The target was the MmyB-like transcription regulator ligand binding domain-containing protein.

Target sequence: MTSPDNEFLRSDRAGLEPSSAGLSVHPALRQLLDAFPRAAAFVLGPALDVLAANRIADALLAPFGDERSLPRILFTHPAARAVFVEWPFVVSATVHALRLNADRFPSEPTIAAVVAELSAGSAEFRSLWADAPASGLGRPYKVFAHPRVGRVELTYQTFGVEDAPGQQLLVGTAESLASQDAIDQLAALARA

Starting minibinder sequence: MKELRIVLDLERREARVYEGDELRLYYYIDPESGYSYLEASGDDELARRIRRIFAAFVKGERR

Predicted starting complex, target first:
């Protein structure tokens, strides 16, 4: 007896690989992301991968190409140290949040997968992970040196998504008039 | 840092933000017209941050 989920994945979703199966963003949340015309908004999964983003957030993340895992970006992408101005703080906060989620969701395969990958490939990840306390993400993704628009400083808030435990909505607005101008430029770039 | 939770209702086109049992923000979403209605509760630093975040969001002159 096959479950409806298995038939659904095989019949209509052949282009969606197992990495996206079961980790969907609620349609109302996707609509909410699009309603922030002057803020960067995105949804993180339990492994701190970007599951959905509005146009501004996509433009902010564009230096990282197709990569959607914040832990993988931070430890392996060549642009990460240049773009995340406070990189040492950002990686530490990200690893601590990943530890918290590993404790909260011990059977979540996406967390185990990213931890195994980064442990095998990064001595720096292994060192940080070994001693990581479990703590919430806080607000580490707030200062960017973006190659197209320059310095972007965000004030943002994290919201846990009630109907999808482990998902978080992050909404960042400009810290200053200069950062608002940079965000407006990102929005203009994304309209193309 | 306190954890906020967002609850979404697609049929009613509503979003609610809770801190514990306290409703801190009610938001009505109309993706077709761009009309939105927002009501945030409280007068503390968290309430001001929530209002600032969602004020960039309020339709009209901010675009």
């Amino acid at each position: 007896m096959t479950s409806p989920d298995n038939e659904f994945l095989r019949s209509d979703r052949a282009g969606l690989e197992p990495s996206s199966a079961g980790l969907s963003v609620h349609p109302a949340l996707r609509q909410l992301l699009d309603a922030f015309p002057r803020a960067a908004a995105f949804v993180l999964g339990p492994a701190l991968d970007v599951l959905a983003a509005n146009r501004i957030a996509d433009a902010l993340l564009a230096p990282f190409g197709d990569e959607r895992s914040l832990p993988r970006i931070l430890f392996t992408h060549p642009a990460a140290r240049a773009v995340f101005v406070e990189w040492p703080f950002v990686v530490s906060a990200t690893v601590h949040a990943l530890r918290l989620n590993a404790d909260r969701f011990p059977s979540e395969p996406t967390i185990a997968a990213v931890v195994a990958e980064l442990s095998a490939g990064s001595a720096e990840f292994r060192s940080l992970w070994a001693d990581a306390p479990a703590s919430g993400l806080g607000r580490p993704y707030k200062v960017f040196a973006h190659p197209r628009v320059g310095r972007v400083e965000l004030t943002y808030q994290t919201f846990g998504v009630e109907d999808a435990p482990g998902q978080q909505l992050l909404v960042g607005t400009a810290e200053s008039l200069a950062s608002q101008d940079a965000i407006d430029q990102l929005a203009a770039l994304a309209r193309a | 840092m306190k954890e906020l939770r967002i609850v979404l209702d697609l049929e009613r086109r509503e979003a609610r933000v809770y801190e514990g049992d306290e409703l801190r923000l009610y938001y009505y979403i109309d993706p077709e017209s761009g009309y939105s209605y927002l009501e945030a509760s409280g007068d503390d630093e968290l309430a001001r941050r929530i209002r600032r975040i969602f004020a960039a969001f309020v339709k009209g002159e901010r675009r």

All structures and outcomes below were computed predictions, not measurements.

## Round 1: I29A and F54I

I29A changed a third-strand binder residue with no lasting target contact, while F54I changed a helix residue resting against the target's Phe36 and Phe159. The calculation disfavored the pair, and the starting design remained the incumbent. The variant could not be placed reliably on the target. Losing the aromatic contact was a plausible cause, but the mutations were not separated.

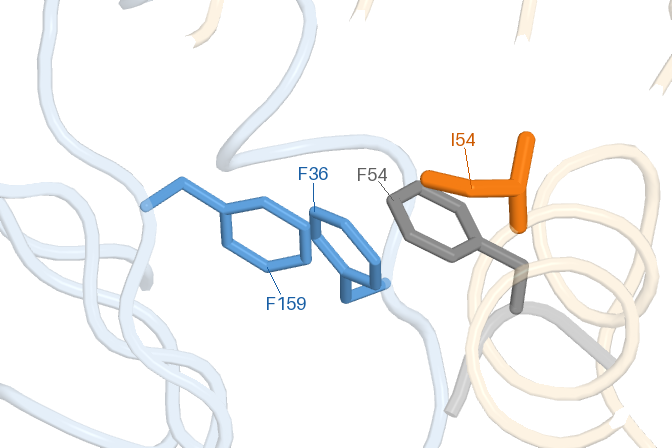
F54I beside target Phe36 and Phe159, with the old side chain gray, the new one orange and target residues blue. These views use one predicted model apiece and draw its polar contacts as dashes; a bond that most other predictions lack is treated as absent in the text.

## Round 2: E3N and L10Y

Both mutations fell in binder loops, where Glu3 grazed target Gly160 and Leu10 met target His26, Pro27 and Ala28. The predicted effect was neutral, and neither was kept. Asn3 had no persistent partner, while Tyr10 retained the leucine's contacts and added target Phe8, without net benefit.

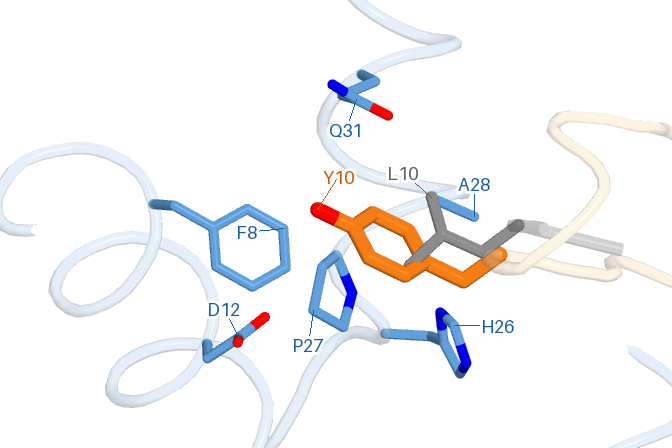
L10Y with target Phe8, His26, Pro27 and Ala28.

## Round 3: F54Y

F54Y added a hydroxyl to the binder ring facing target Phe36 and Phe159. The variant was a poorer predicted binder and was dropped. No dependable bound arrangement emerged, possibly because this nonpolar site offered the hydroxyl neither room nor a hydrogen-bond partner.

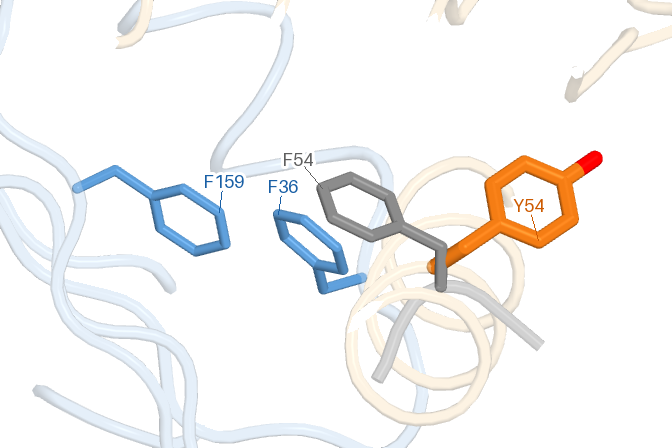
F54Y laid onto the incumbent's pose, beside target Phe36 and Phe159.

## Round 4: A56P and F57L

In the binder's helix, Ala56 brushed target Pro37, and Phe57 lay against target Leu32, Ala35 and Phe36. Mutating both was strongly favored by the calculation, and the variant became the incumbent. Pro56 made fuller contact with Pro37, while Leu57 kept Ala35 and Phe36 but gave up Leu32. The pair may have fitted this nonpolar surface better, though neither mutation could be credited alone.

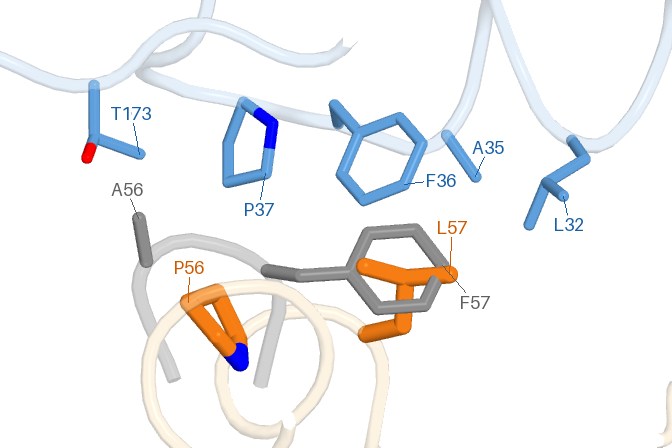
A56P and F57L with target Leu32, Ala35, Phe36 and Pro37.

## Round 5: F54L

The binder's Phe54, now touching target Leu32, Phe36 and Phe159, became leucine. This variant was expected to be a much weaker binder and was discarded. Leu54 reached only Phe36, and binder Ile53 lost that same partner, although binder Leu57 picked up Leu32. Hydrophobicity alone seemed insufficient. Taken with F54Y, the result suggested a need for a large, wholly nonpolar ring.

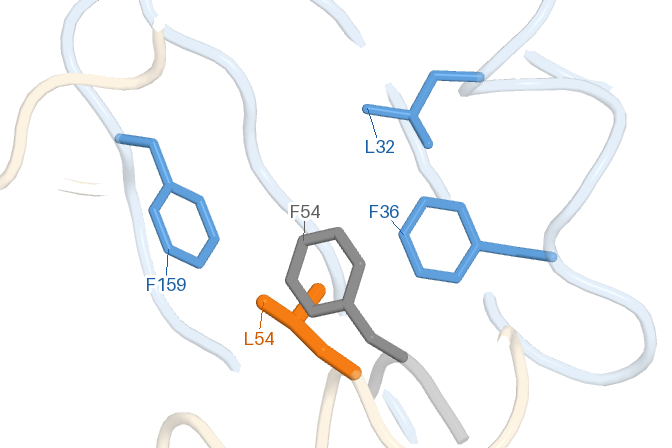
F54L among target Leu32, Phe36 and Phe159.

## Round 6: A15I

Ala15, on the binder's second strand, had no regular contact with the target. The predicted effect of A15I was positive, and it was carried forward. Ile15 reached target Phe8, Leu9 and Leu32, probably filling space that alanine left empty. The pose also shifted: binder Glu3 formed a salt bridge with target Arg104, and binder Arg13 hydrogen-bonded to the target backbone at Leu9 and Arg10.

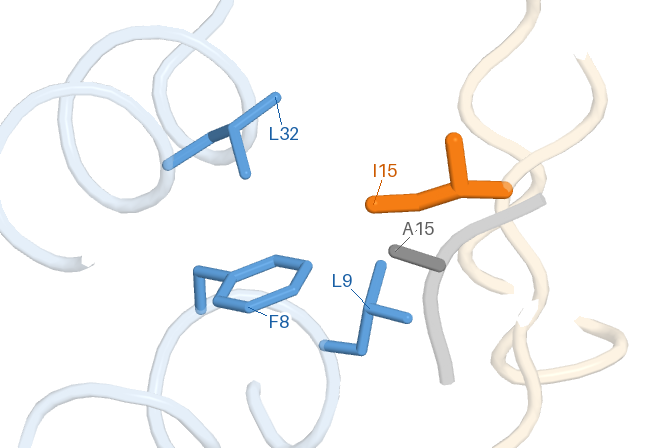
A15I with target Phe8, Leu9 and Leu32.

## Round 7: L10E

L10E put a charge in the binder loop where leucine had touched target Leu9, His26 and Ala28. The result was a better predicted binder and took over as incumbent. Glu10 stayed against Ala28 and hydrogen-bonded to His26. That polar pairing apparently outweighed the loss of the Leu9 contact and of binder Arg13's bonds to the target backbone.

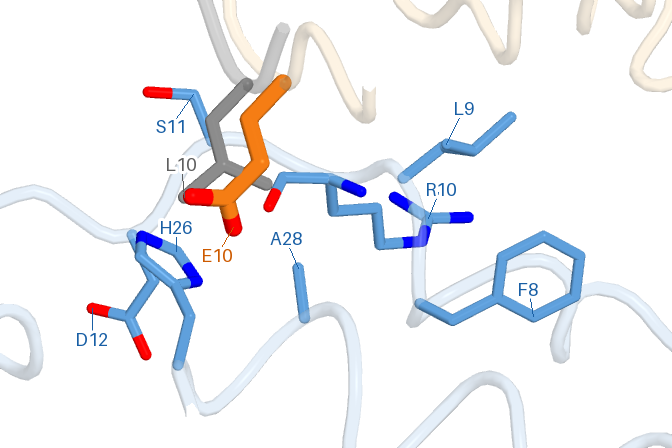
L10E near target Leu9, His26 and Ala28.

## Round 8: R62K

R62K exchanged one positive residue for another in the binder's tail, where arginine had no stable target partner. The prediction was essentially unchanged, so Arg62 stayed. Lysine likewise failed to engage the target.

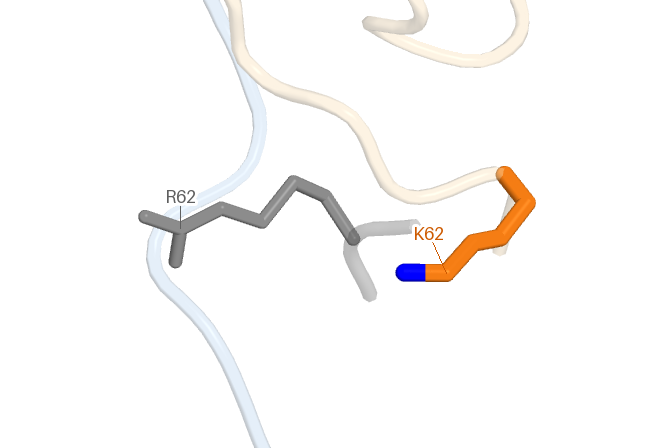
R62K with the old binder laid onto the new pose and no target residue close enough to draw.

## Round 9: L4K

Leu4, on the binder's first strand, leaned on target Gln157 and Phe159 and made a backbone hydrogen bond with target Gly160. L4K was disfavored by the calculation and set aside. Lys4 preserved the backbone bond and the Phe159 contact but lost Gln157. The binder shifted, and its Arg49 moved away from target Arg139 and lost a hydrogen bond to Gln157. A flexible, charged side chain probably sat less well here than leucine.

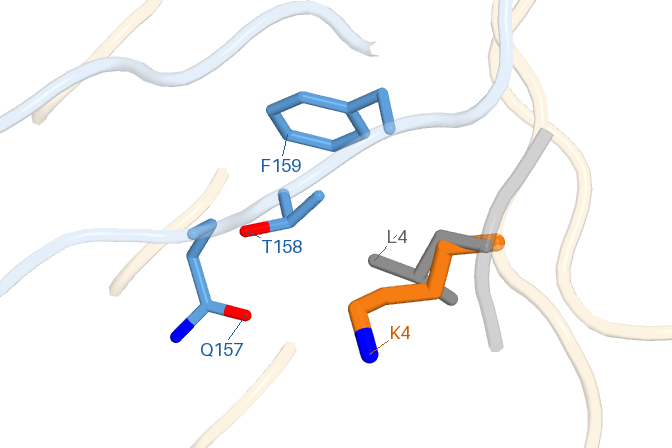
L4K alongside target Gln157, Thr158 and Phe159.

## Round 10: I53H and R62H

Histidine replaced both the binder's unengaged Arg62 and its helical Ile53, which nestled among target Phe36, Gln157, Phe159 and Val171. The predicted effect was strongly negative, and the incumbent stood. His53 touched target Tyr156, Val171 and Thr173, leaving both phenylalanines, while His62 found no partner. Binder Leu8, Glu10 and Arg49 also lost contacts. A polar ring in the hydrophobic patch was the likelier cause, although I53H was not tested alone.

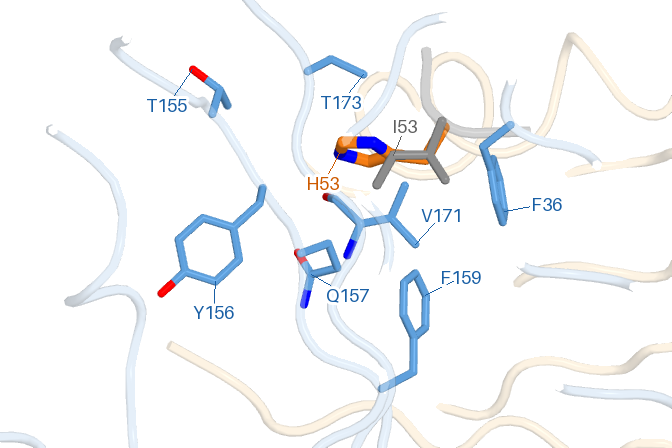
I53H with target Phe36, Tyr156, Gln157, Phe159, Val171 and Thr173.

## Round 11: E10P

E10P replaced the binder glutamate that hydrogen-bonded to target His26 and touched target Ala28. The calculation showed no clear preference, and Glu10 was retained. Pro10 contacted target Ser11 instead. The contacts did not explain why losing the hydrogen bond cost so little, but that bond appeared dispensable.

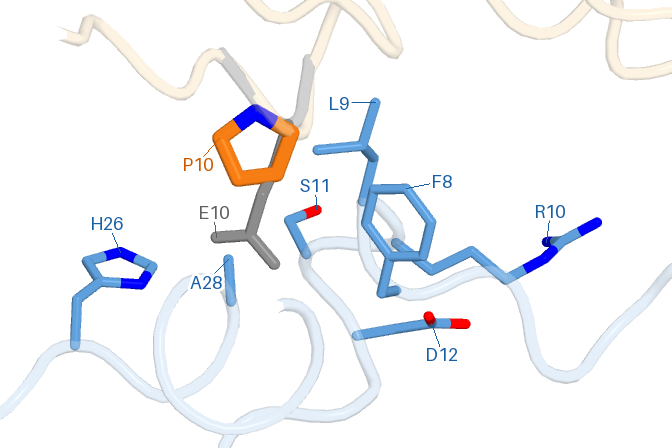
E10P near target Ser11, His26 and Ala28.

## Round 12: I29V

I29V shortened a residue on the binder's third strand that had no consistent target contact. Predicted binding stayed level, and the mutation was not adopted. Val29 met target Asn6 and binder Leu57 gained target Phe8 and Leu32, while binder Arg49 lost target Thr155. Added contacts thus did not guarantee improvement.

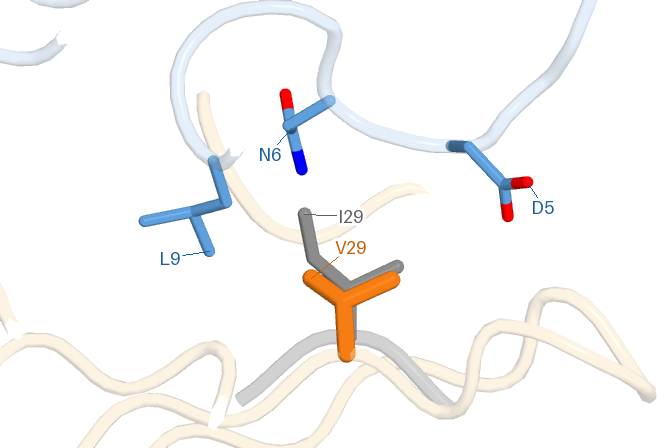
I29V with target Asp5, Asn6 and Leu9.

## Round 13: I15N

The binder's Ile15, which in the incumbent rested against target Leu32, became asparagine. The variant was expected to be a weaker binder, so isoleucine remained. Asn15 held no lasting contact, binder Leu8 also lost Leu32, and binder Arg5 no longer lay against target Glu162. Together with the alanine comparison, this suggested that position 15 needed both reach and nonpolar character.

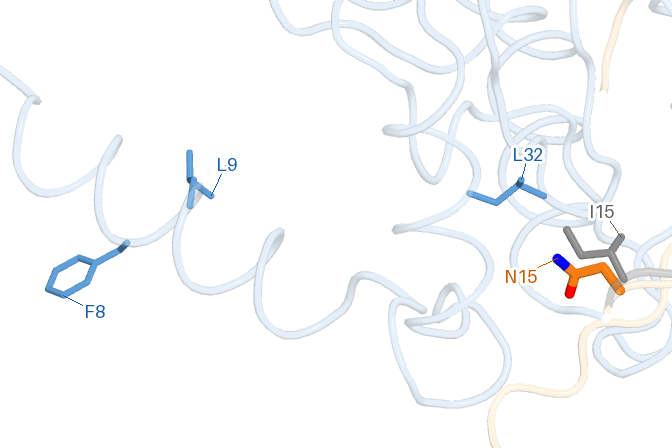
I15N beside target Phe8, Leu9 and Leu32.

## Round 14: R62N

R62N removed a charge from the binder's tail, at a position lying clear of the target. The predicted effect was negligible, and the incumbent was kept. Asn62 also stayed outside the interface, which likely explained the tolerance, though binder Leu57 gained contact with target Leu32.

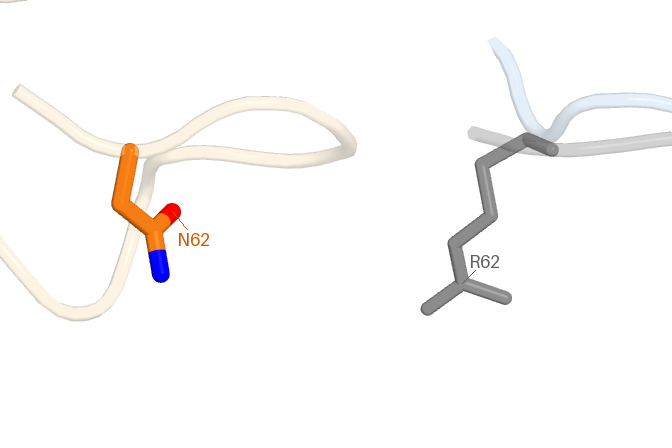
R62N with the old binder superimposed on the new pose and no target residue near enough to show.

## Round 15: L57D

L57D introduced an acid where the binder's helix met target Ala35 and Phe36. It gave a poorer predicted binder and was not kept. Asp57 made no sustained contact, and the pose moved. Binder Phe54 gained target Leu32, but binder Leu8 lost it, and binder Pro56 parted from target Pro37. The cost of burying a carboxylate against a nonpolar surface was the probable reason.

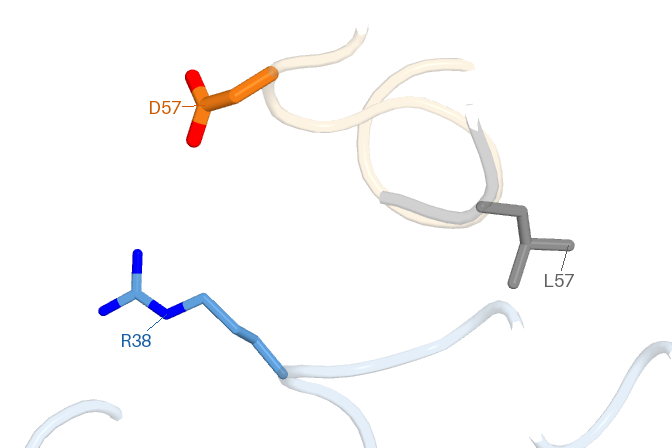
L57D with target Arg38, the old binder laid onto the new pose.

## What the predictions favored

The best design was the incumbent from round 7, which carried L10E, A15I, A56P and F57L. It was a far better predicted binder than the start, with a confidently modelled interface.

Final sequence: MKELRIVLDEERREIRVYEGDELRLYYYIDPESGYSYLEASGDDELARRIRRIFAPLVKGERR

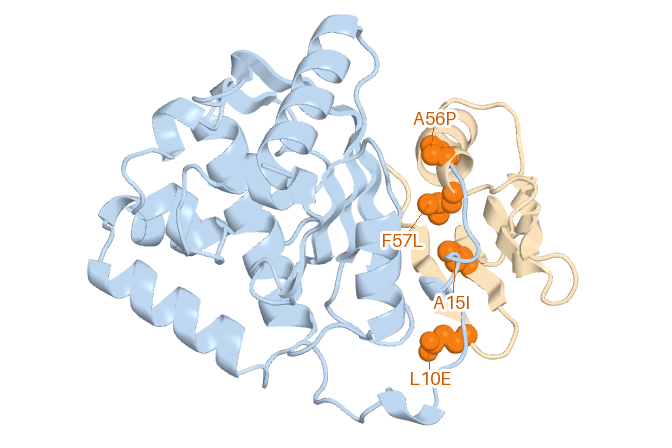
The whole final complex, with the target pale blue, the binder pale orange and side chains that differ from the start as orange spheres.

The predictions favored a binder whose first strand paired with the target backbone at Gly160 and Glu162, through binder Leu4 and Ile6, with a salt bridge from binder Arg5 to Glu162. Beside this pairing, nonpolar side chains covered the target's Leu32, Phe36, Phe159 and Val171. On the binder, that meant phenylalanine at 54 and aliphatic residues at 4, 8, 15 and 53. Pro56 and Leu57, favored as a pair, extended the cover to target Ala35 and Pro37.

Binder position 10 did better with glutamate than leucine, although proline served about as well, and positions 29 and 62 tolerated the single mutations tried. The calculations argued against charged or polar replacements at 4, 15, 57 and probably 53, and against either removing the ring of Phe54 or adding a hydroxyl to it.